# Interface mutations in an antibody Fv designed against a BrnT family toxin

The starting design was an antibody Fv that sat with loops from both VH and VL against its target, a BrnT family toxin from Alphaproteobacteria. All structures and binding outcomes were computed, not measured.

Target: MEFEWDEAKDRANRAKHGIGFEEAARVFLAAHVTVAARPGPDGEARWKVLGPLKRGMIAAVIHTDRQGRIRIISARPAKRRERRIYYGTDSPGQT

Starting design: VH: QVQLQESGPGLVKPSETLSLTCTVSGFSVSDYALHWVRQAPGKGLEWLGVINYGGRTEYNTPFTSRLTISVDTSKNQFSLKLSSVTAADTAVYYCARLDHNYIAHWGQGTLVTVSS VL: EIVLTQSPDFQSVTPKEKVTITCRASQSVYLNFHWYQQKPDQSPKLLIKHISTLVSGIPSRFSGSGSGTDFTLTINSLEAEDAATYYCQQSYPPPWTFGQGTKLEIK

Predicted structure:
Amino acid sequence: MEFEWDEAKDRANRAKHGIGFEEAARVFLAAHVTVAARPGPDGEARWKVLGPLKRGMIAAVIHTDRQGRIRIISARPAKRRERRIYYGTDSPGQT
Amino acid sequence: QVQLQESGPGLVKPSETLSLTCTVSGFSVSDYALHWVRQAPGKGLEWLGVINYGGRTEYNTPFTSRLTISVDTSKNQFSLKLSSVTAADTAVYYCARLDHNYIAHWGQGTLVTVSS
Amino acid sequence: EIVLTQSPDFQSVTPKEKVTITCRASQSVYLNFHWYQQKPDQSPKLLIKHISTLVSGIPSRFSGSGSGTDFTLTINSLEAEDAATYYCQQSYPPPWTFGQGTKLEIK
């Protein structure tokens, strides 16, 4: 699995959230949950991945896919509802 | 390239422990969530469990008392032990690695027969 | 545990025809739903990830659709090499589960 990112966005994300994209990439290497995200500025599809960082904090990582590579766009701590989705305790439409 | 290969005894006696090793290349076992899946002859796929890169395991409910998944980082291997086996544990066993949250990389599978 | 129920269990089909396989989940799995193909004596092969994203190298006659709890794998203009067993799978929080499988045979 190959990752890429904009270095300036990585620096900004570390300053804002304390999470570097190299660390965020490890979310993809553990059990995680994928949900839809808002498209990018040019309509490019984006995905939100909810999963643990190395010490177990659940992160929300926004990415797009580019020719078999995962492009990381942002990473932050998961919000309460996002943690419930990850743990399977948010059931918005069961039958 | 990413490769996974199962190895271990093809025949195990009832009540004994089934023990398998998955040897991997192209990646480090310490960096990925690693899975075991099995398939009884003529039957469907059954997920057994996972070991996450932090060493945490999760096992499918029927196996919680009998299954151990472990990793050996020095050999770049991970393993499965299933205790107290019966004929119902006869299956092809697959080791697997995820890409994202789907299984894109499967071992060849190895048949383990539980018989006297 | 999330139960996945496929339909049909078995289908004998004529080449060039359209085949539809369905899978129903006992609760929402969001986008965490995938289709696999398994030919005799082979490991499973990923066909479609995240409901509808075709995996690189898979022929375009395969497509996936659905949302929430109801999902469909479609094979347009079946070919002889498509004779196989097909499994749906969810990767929402463990335990992970597979459907019981759908075996396709060529008439």
């Amino acid at each position: 699995m190959e990752f890429e990112w904009d270095e300036a966005k990585d620096r900004a994300n570390r300053a804002k959230h304390g999470i570097g994209f190299e660390e965020a990439a490890r979310v993809f290497l553990a059990a995680h949950v994928t949900v839809a995200a808002r498209p990018g500025p040019d309509g490019e599809a984006r995905w939100k991945v909810l999963g643990p960082l190395k010490r177990g904090m659940i992160a929300a990582v926004i990415h797009t896919d580019r020719q078999g590579r995962i492009r990381i766009i942002s990473a932050r701590p998961a919000k309460r509802r996002e943690r419930r989705i990850y743990y399977g305790t948010d059931s918005p439409g069961q039958t | 390239q990413v490769q996974l290969q199962e190895s271990g005894p093809g025949l195990v006696k009832p009540s004994e422990t089934l023990s398998l090793t998955c040897t991997v290349s192209g990646f480090s076992v310490s960096d990925y969530a690693l899975h075991w899946v099995r398939q009884a002859p003529g039957k469907g796929l059954e997920w057994l469990g996972v070991i996450n890169y932090g060493g945490r395991t999760e096992y499918n409910t029927p196996f919680t008392s009998r299954l151990t998944i472990s990793v050996d980082t020095s050999k770049n291997q991970f393993s499965l032990k299933l205790s107290s086996v019966t004929a119902a544990d006869t299956a092809v066993y697959y080791c697997a690695r995820l890409d994202h949250n789907y299984i894109a990389h499967w071992g060849q599978g190895t048949l383990v027969t539980v018989s006297s | 545990e999330i139960v996945l129920t496929q339909s049909p269990d078995f289908q004998s089909v004529t080449p060039k025809e359209k085949v539809t396989i369905t899978c129903r989940a006992s609760q929402s799995v969001y986008l965490n739903f995938h289709w696999y193909q398994q030919k005799p004596d082979q490991s499973p092969k990923l066909l479609i990830k995240h409901i509808s994203t075709l995996v690189s190298g898979i022929p375009s006659r395969f497509s996936g659709s659905g949302s929430g709890t109801d999902f469909t794998l479609t094979i347009n203009s079946l070919e002889a090499e498509d004779a196989a067993t097909y499994y749906c799978q969810q990767s929402y929080p463990p335990p992970w589960t597979f459907g019981q499988g759908t075996k396709l045979e060529i008439k």

Numbering is sequential along each chain, and antibody residues carry the prefix VH or VL. The Fv centred on a target loop and the strand following it. VH A33, N52 and Y53 gathered around target L29 to A31, while VH H100 and N101 met target H32. VL Y30, L31, N32, H50, Y92 and P93 lined the strand from target V33 to A36, with both tyrosines also reaching the helical target residue I85. VH D31 formed a salt bridge with target R26.

## Round 1: VH A33Y and VH H100M

VH A33, in CDR-H1, shared a backbone hydrogen bond with target L29 and touched A30. VH H100, in CDR-H3, lay against target F28 and hydrogen-bonded to H32, T34 and H63. Changing them to tyrosine and methionine ranked worse than the start. The variant could not be placed reliably. Methionine lacks histidine's polar ring and tyrosine may have been too bulky, so either could have been responsible.

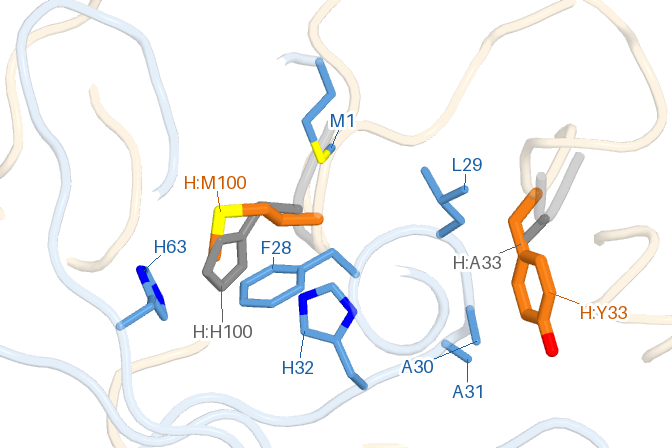
VH H100M and A33Y near target F28 to H32 and H63, with old side chains gray, new ones orange and target residues blue. The close-ups each come from a single predicted structure, whose polar contacts are dashed; the text counts only contacts that most of the models share.

## Round 2: VL Y92F

This mutation removed the hydroxyl from a CDR-L3 tyrosine that contacted target V33, I85 and G88 and hydrogen-bonded to the I85 backbone. It was predicted to be strongly deleterious, and no dependable binding mode emerged. Since phenylalanine keeps the ring, the hydroxyl's bond was probably an important anchor.

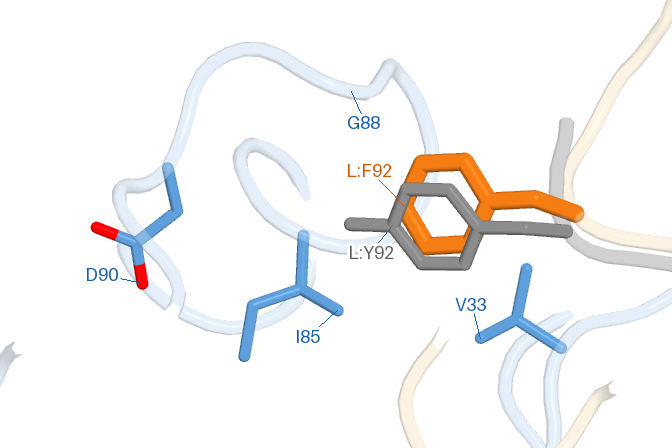
VL Y92F with target V33, I85, G88 and D90.

## Round 3: VH Y53K and VL Y30L

Lysine replaced VH Y53, a CDR-H2 residue that touched target A30 and K54 and bonded to the K54 backbone. Leucine replaced VL Y30, in CDR-L1, which rested on target V35, I85 and P92. The pair ranked far worse and left the complex uncertain. Losing either broad aromatic surface could explain this.

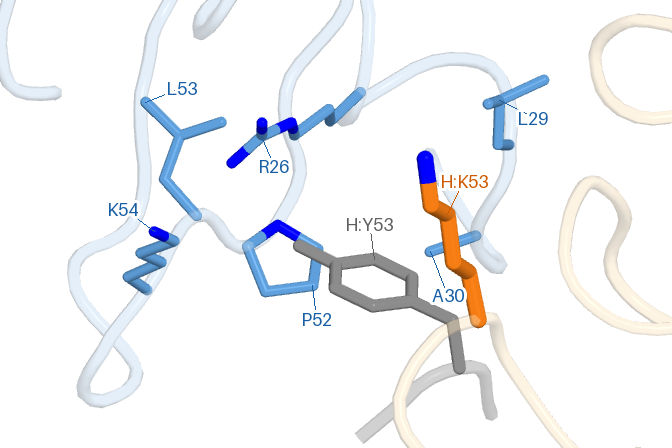
VH Y53K beside target R26, L29, A30 and K54.

## Round 4: VL P93R

VL P93, in CDR-L3, lay against target V33. Arginine here was predicted to be strongly beneficial, and the variant became the current lead. The arginine had no persistent partner, but framework residue VL K49 gained a salt bridge with target D65. VH Y32 and A33 lost contacts with target L29, and VH H100 its packing against target H32. Replacing the rigid proline may have let the Fv settle differently, though the contacts did not fully explain the gain.

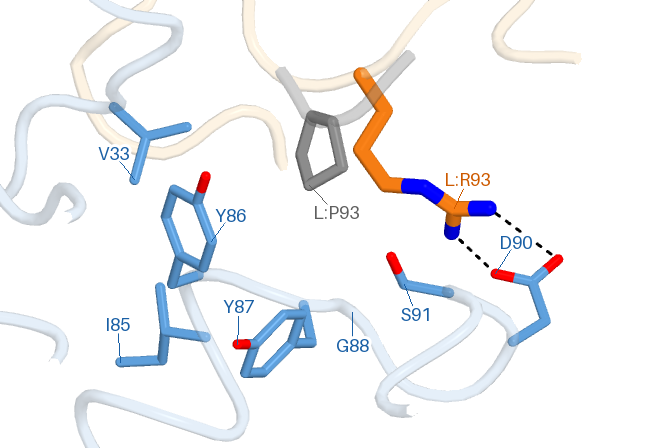
VL P93R with target V33 and I85 to G88.

## Round 5: VH R56W and VH N101D

VH R56, in CDR-H2, had no lasting target contact, whereas VH N101, in CDR-H3, leaned on target H32. With tryptophan and aspartate in their places, the design ranked far worse than the current lead. Its placement was unresolved. A charge in the middle of the interface may have been costly, but the tryptophan could also have contributed.

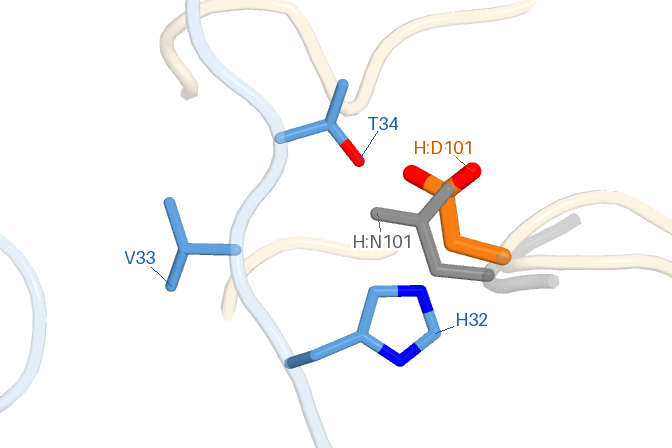
VH N101D next to target H32, V33 and T34.

## Round 6: VH N52G and VL Y92F

Glycine replaced VH N52, in CDR-H2, which now only grazed target A31. Phenylalanine replaced VL Y92, which still met target V33 and bonded to the I85 backbone. The predicted effect was strongly deleterious, with no trustworthy complex. The missing hydroxyl may have sufficed, as in round 2, leaving the glycine's effect unknown.

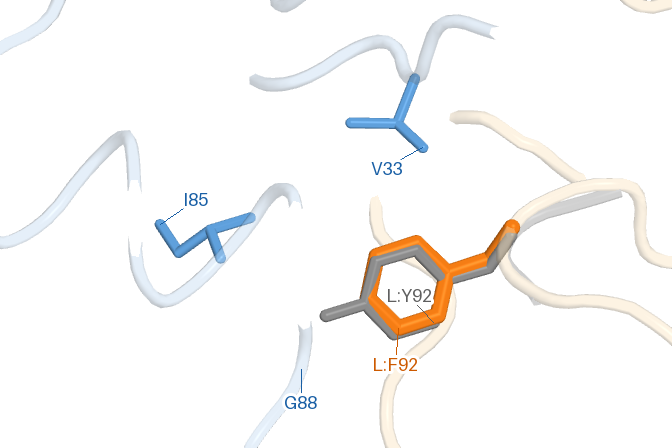
VL Y92F laid onto the earlier design's pose, with target V33, I85 and G88.

## Round 7: VH N101T and VL V29L

VH N101 contacted target H32, while VL V29, in CDR-L1, had no regular partner on the target. Substituting threonine and leucine ranked worse. VH T101 still met target H32, and VL L29 stayed out of contact. VL N32 lost its packing against target T34 but bonded to the H32 backbone, and VL Y30 and R93 reached target V33 and Y86, respectively. The rearrangement may have worsened the fit along the strand despite the added contacts.

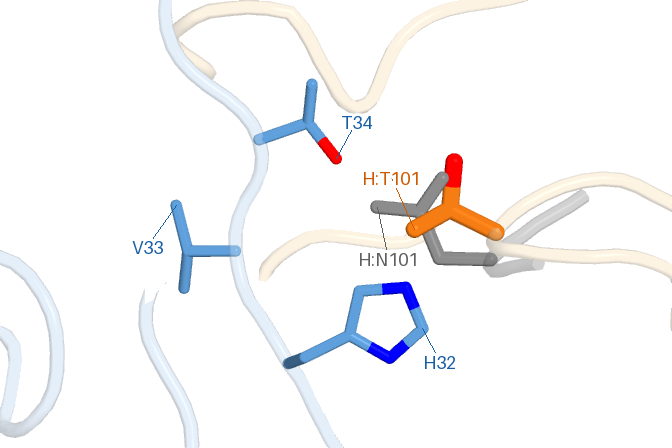
VH N101T alongside target H32, V33 and T34.

## Round 8: VH R56L and VL R93G

Two arginines, neither in stable contact with the target, became leucine and glycine. This combination ranked far worse and gave no convincing binding mode. Glycine may have made CDR-L3 too flexible, or the lost positive charge may have mattered, but the contacts offered no explanation.

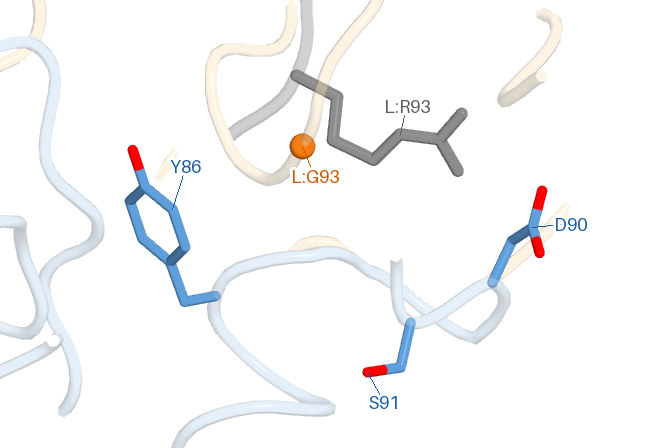
VL R93G near target Y86, D90 and S91.

## Round 9: VH Y53D

In the current lead, VH Y53 rested against target L29. Aspartate in its place was predicted to be strongly deleterious. The Fv could not be positioned with confidence, plausibly because a short, charged side chain covers a leucine poorly.

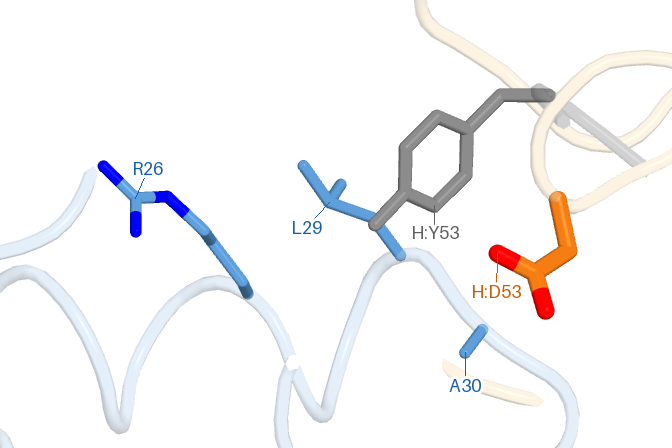
VH Y53D superposed on the earlier design's pose, with target R26, L29 and A30.

## Round 10: VH R56Q and VL N32L

Glutamine replaced the unengaged VH R56. Leucine replaced VL N32, a CDR-L1 residue that touched target V33 and T34 and hydrogen-bonded to the T34 backbone. The variant ranked far worse, and its geometry was uncertain. Leucine's side chain cannot bond to a strand backbone, a likely cause, although it was not tested alone.

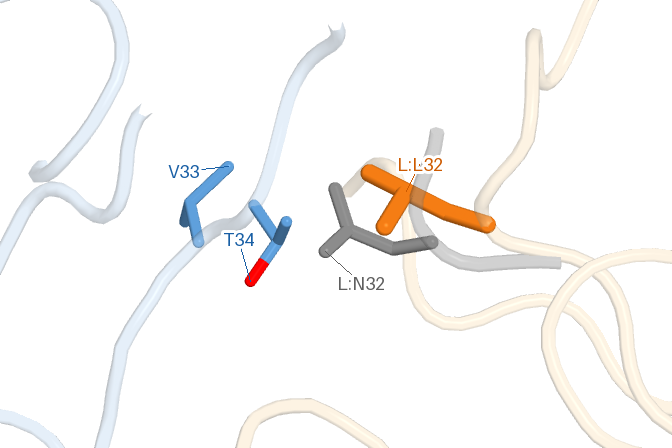
VL N32L with target V33 and T34.

## Round 11: VH A33L and VH N52Y

VH A33 no longer held a steady contact, and VH N52 only brushed target A31. Enlarging them to leucine and tyrosine was predicted to be strongly beneficial, and both were carried into the current lead. VH L33 packed against target L29, and VH Y52 covered target A30 and A31. VH Y53 gained a backbone hydrogen bond with target L29, and VL R93 bonded to the target Y86 backbone. Together, the larger side chains appeared to fill space over a nonpolar patch.

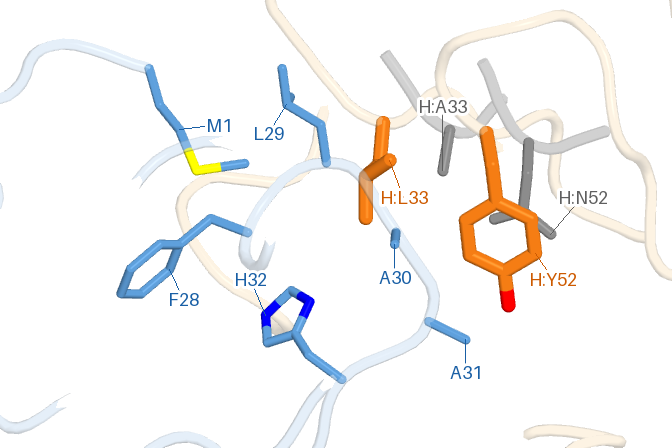
VH N52Y and A33L with target M1 and F28 to H32.

## Round 12: VH Y52F and VL Y30L

VH Y52 lay over target A30 and A31, while VL Y30 contacted target V35 and I85 and hydrogen-bonded to D90. Exchanging them for phenylalanine and leucine ranked far worse. VH F52 kept its packing, but VL L30 only skimmed the target and lacked the bond to D90. Nearby, VL L31, Y92 and R93 also lost contacts, despite new hydrogen bonds from VH N101 and VL R93. This pattern suggested VL Y30L as the main cause without isolating it.

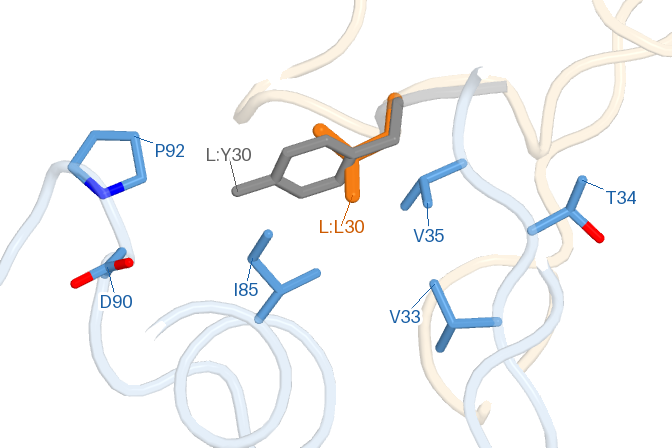
VL Y30L with target V33 to V35, I85 and D90.

## Round 13: VH L33F

Phenylalanine replaced the leucine that sat against target L29. The mutation was predicted to be strongly deleterious. The ring reached both target L29 and A30, but VH Y52 lost its contact with target A30 and VH Y53 its backbone bond with target L29. The extra bulk probably displaced these neighbours.

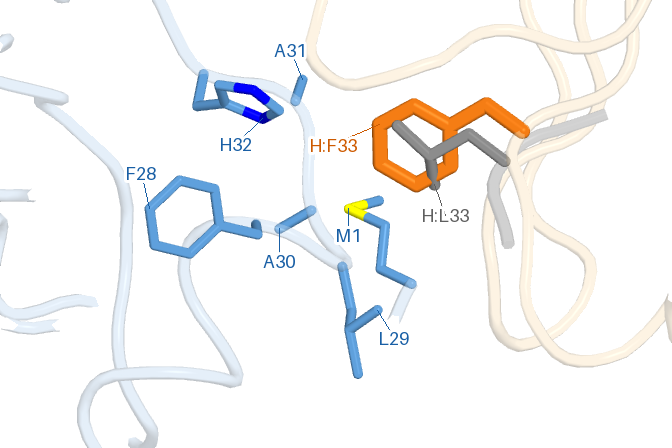
VH L33F beside target M1 and F28 to H32.

## Round 14: VH Y52R and VL N32P

Arginine replaced VH Y52, over target A30 and A31, and proline replaced VL N32, which engaged target V33 and T34. The design ranked far worse, with no reliable model of the complex. Arginine may suit an alanine patch poorly, and proline would forfeit the hydrogen bond to target T34 and might distort CDR-L1.

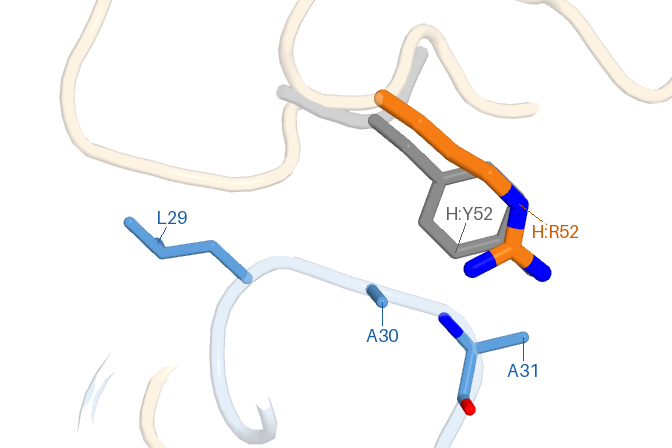
VH Y52R placed on the earlier design's pose, with target L29, A30 and A31.

## Round 15: VH S30N and VH D31F

In CDR-H1, VH S30 lightly touched target L29, and VH D31 now shared a backbone hydrogen bond with target M1. Asparagine and phenylalanine here were predicted to be about neutral and were not kept. VH N30 made no lasting contact, while VH F31 preserved the bond, presumably because a backbone interaction depends little on the side chain.

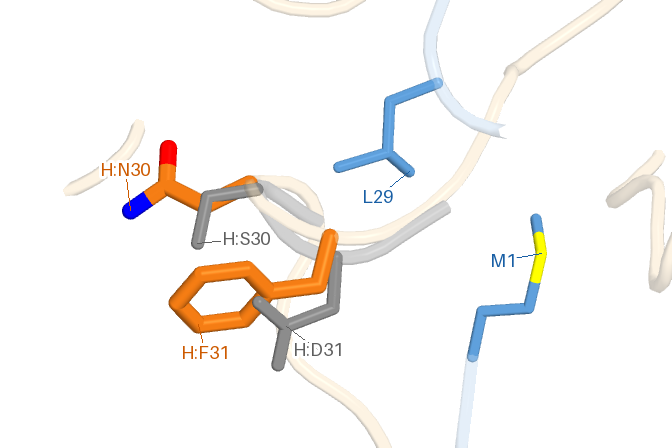
VH D31F and S30N near target M1 and L29.

## Round 16: VH L98S and VL V29L

VH L98, in CDR-H3, made marginal contact with target M1, and VL V29 had no steady partner. The variant with serine and leucine ranked better and became the current lead. Neither new residue consistently met the target, but VH H100 gained packing against target T34. An indirect effect on loop shape was plausible. Neither mutation could be credited alone, and VL V29L had also been part of the worse-ranked pair in round 7.

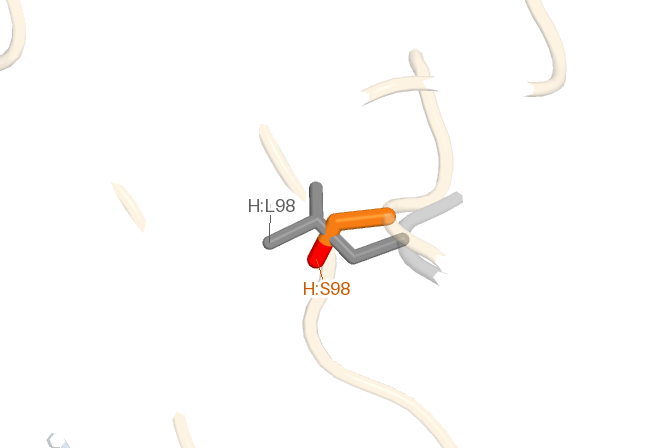
VH L98S, with no target residue close enough to be drawn.

## Round 17: VH N101T and VL Y92V

Threonine replaced VH N101, beside target H32. Valine replaced VL Y92, which touched target V33 and I85 and bonded to the I85 backbone. Together they were predicted to be strongly deleterious. VH T101 stayed on target H32, but VL V92 reached only target V33. Amid other shifts, VH H100 lost its backbone bond to target H32, and VL Y30 its bond to target D90. VL N32 changed partners as in round 7, so both mutations may have contributed.

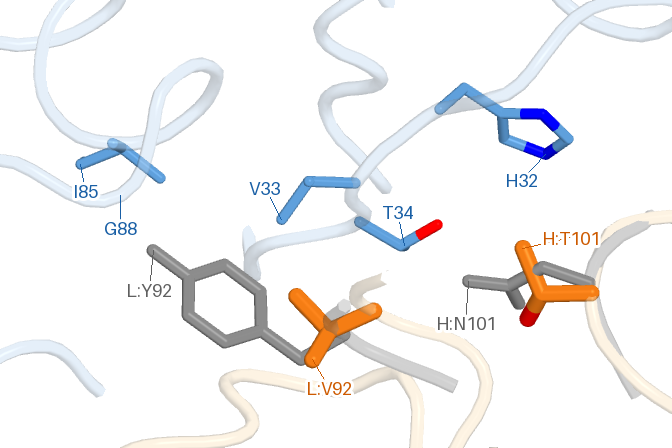
VL Y92V and VH N101T with target H32 to T34, I85 and G88.

## Round 18: VH R56N and VL S91D

VH R56 just reached target A31, and VL S91, in CDR-L3, grazed target H32. Converting them to asparagine and aspartate ranked far worse. VH N56 had no stable contact, and VL D91 remained at the fringe of target H32. VH H100 lost its backbone bond to that histidine and VL N32 its packing against target T34, although other hydrogen bonds formed. The acid may have disturbed this central network, but loss of the arginine could not be excluded.

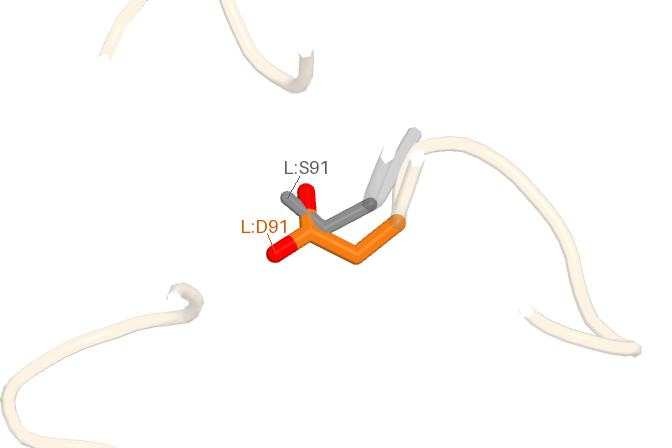
VL S91D, with no target residue within drawing range.

## The design combining VH A33L, N52Y and L98S with VL V29L and P93R

The lead from round 16 was the best of the series. It ranked far better than the start, and its interface was predicted with confidence.

Final design: VH: QVQLQESGPGLVKPSETLSLTCTVSGFSVSDYLLHWVRQAPGKGLEWLGVIYYGGRTEYNTPFTSRLTISVDTSKNQFSLKLSSVTAADTAVYYCARSDHNYIAHWGQGTLVTVSS VL: EIVLTQSPDFQSVTPKEKVTITCRASQSLYLNFHWYQQKPDQSPKLLIKHISTLVSGIPSRFSGSGSGTDFTLTINSLEAEDAATYYCQQSYRPPWTFGQGTKLEIK

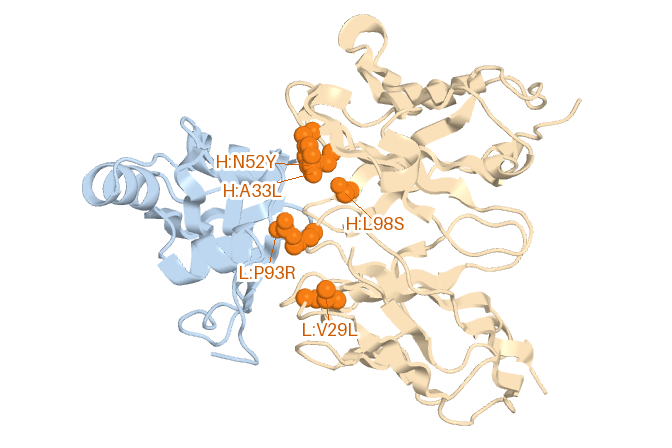
The whole final complex, with the target pale blue, the Fv pale orange and side chains that differ from the start as orange spheres.

## What the predictions favored against this target

Along target H32 to T34, the predictions favored polar side chains: histidine at VH 100 and asparagines at VH 101 and VL 32, although each was changed only within a pair. Around target I85, they favored tyrosines at VL 92 and VL 30, which combined packing with hydrogen bonding. The clearest evidence was for the VL Y92 hydroxyl. At VL 93, arginine was much preferred to proline and ultimately bonded to the backbone of target Y86 and Y87.

The nonpolar patch at target L29 to A31 was best served by closely fitted cover, with leucine at VH 33 and tyrosines at VH 52 and 53. Phenylalanine at VH 33 and aspartate at VH 53 were each strongly disfavored. So were pairs that put an acid near target H32 or replaced VH R56, though those causes were not isolated. VH 30 and 31 tolerated the changes tried. Overall, predicted binding benefited from filling nonpolar gaps without crowding out hydrogen bonds to the target backbone.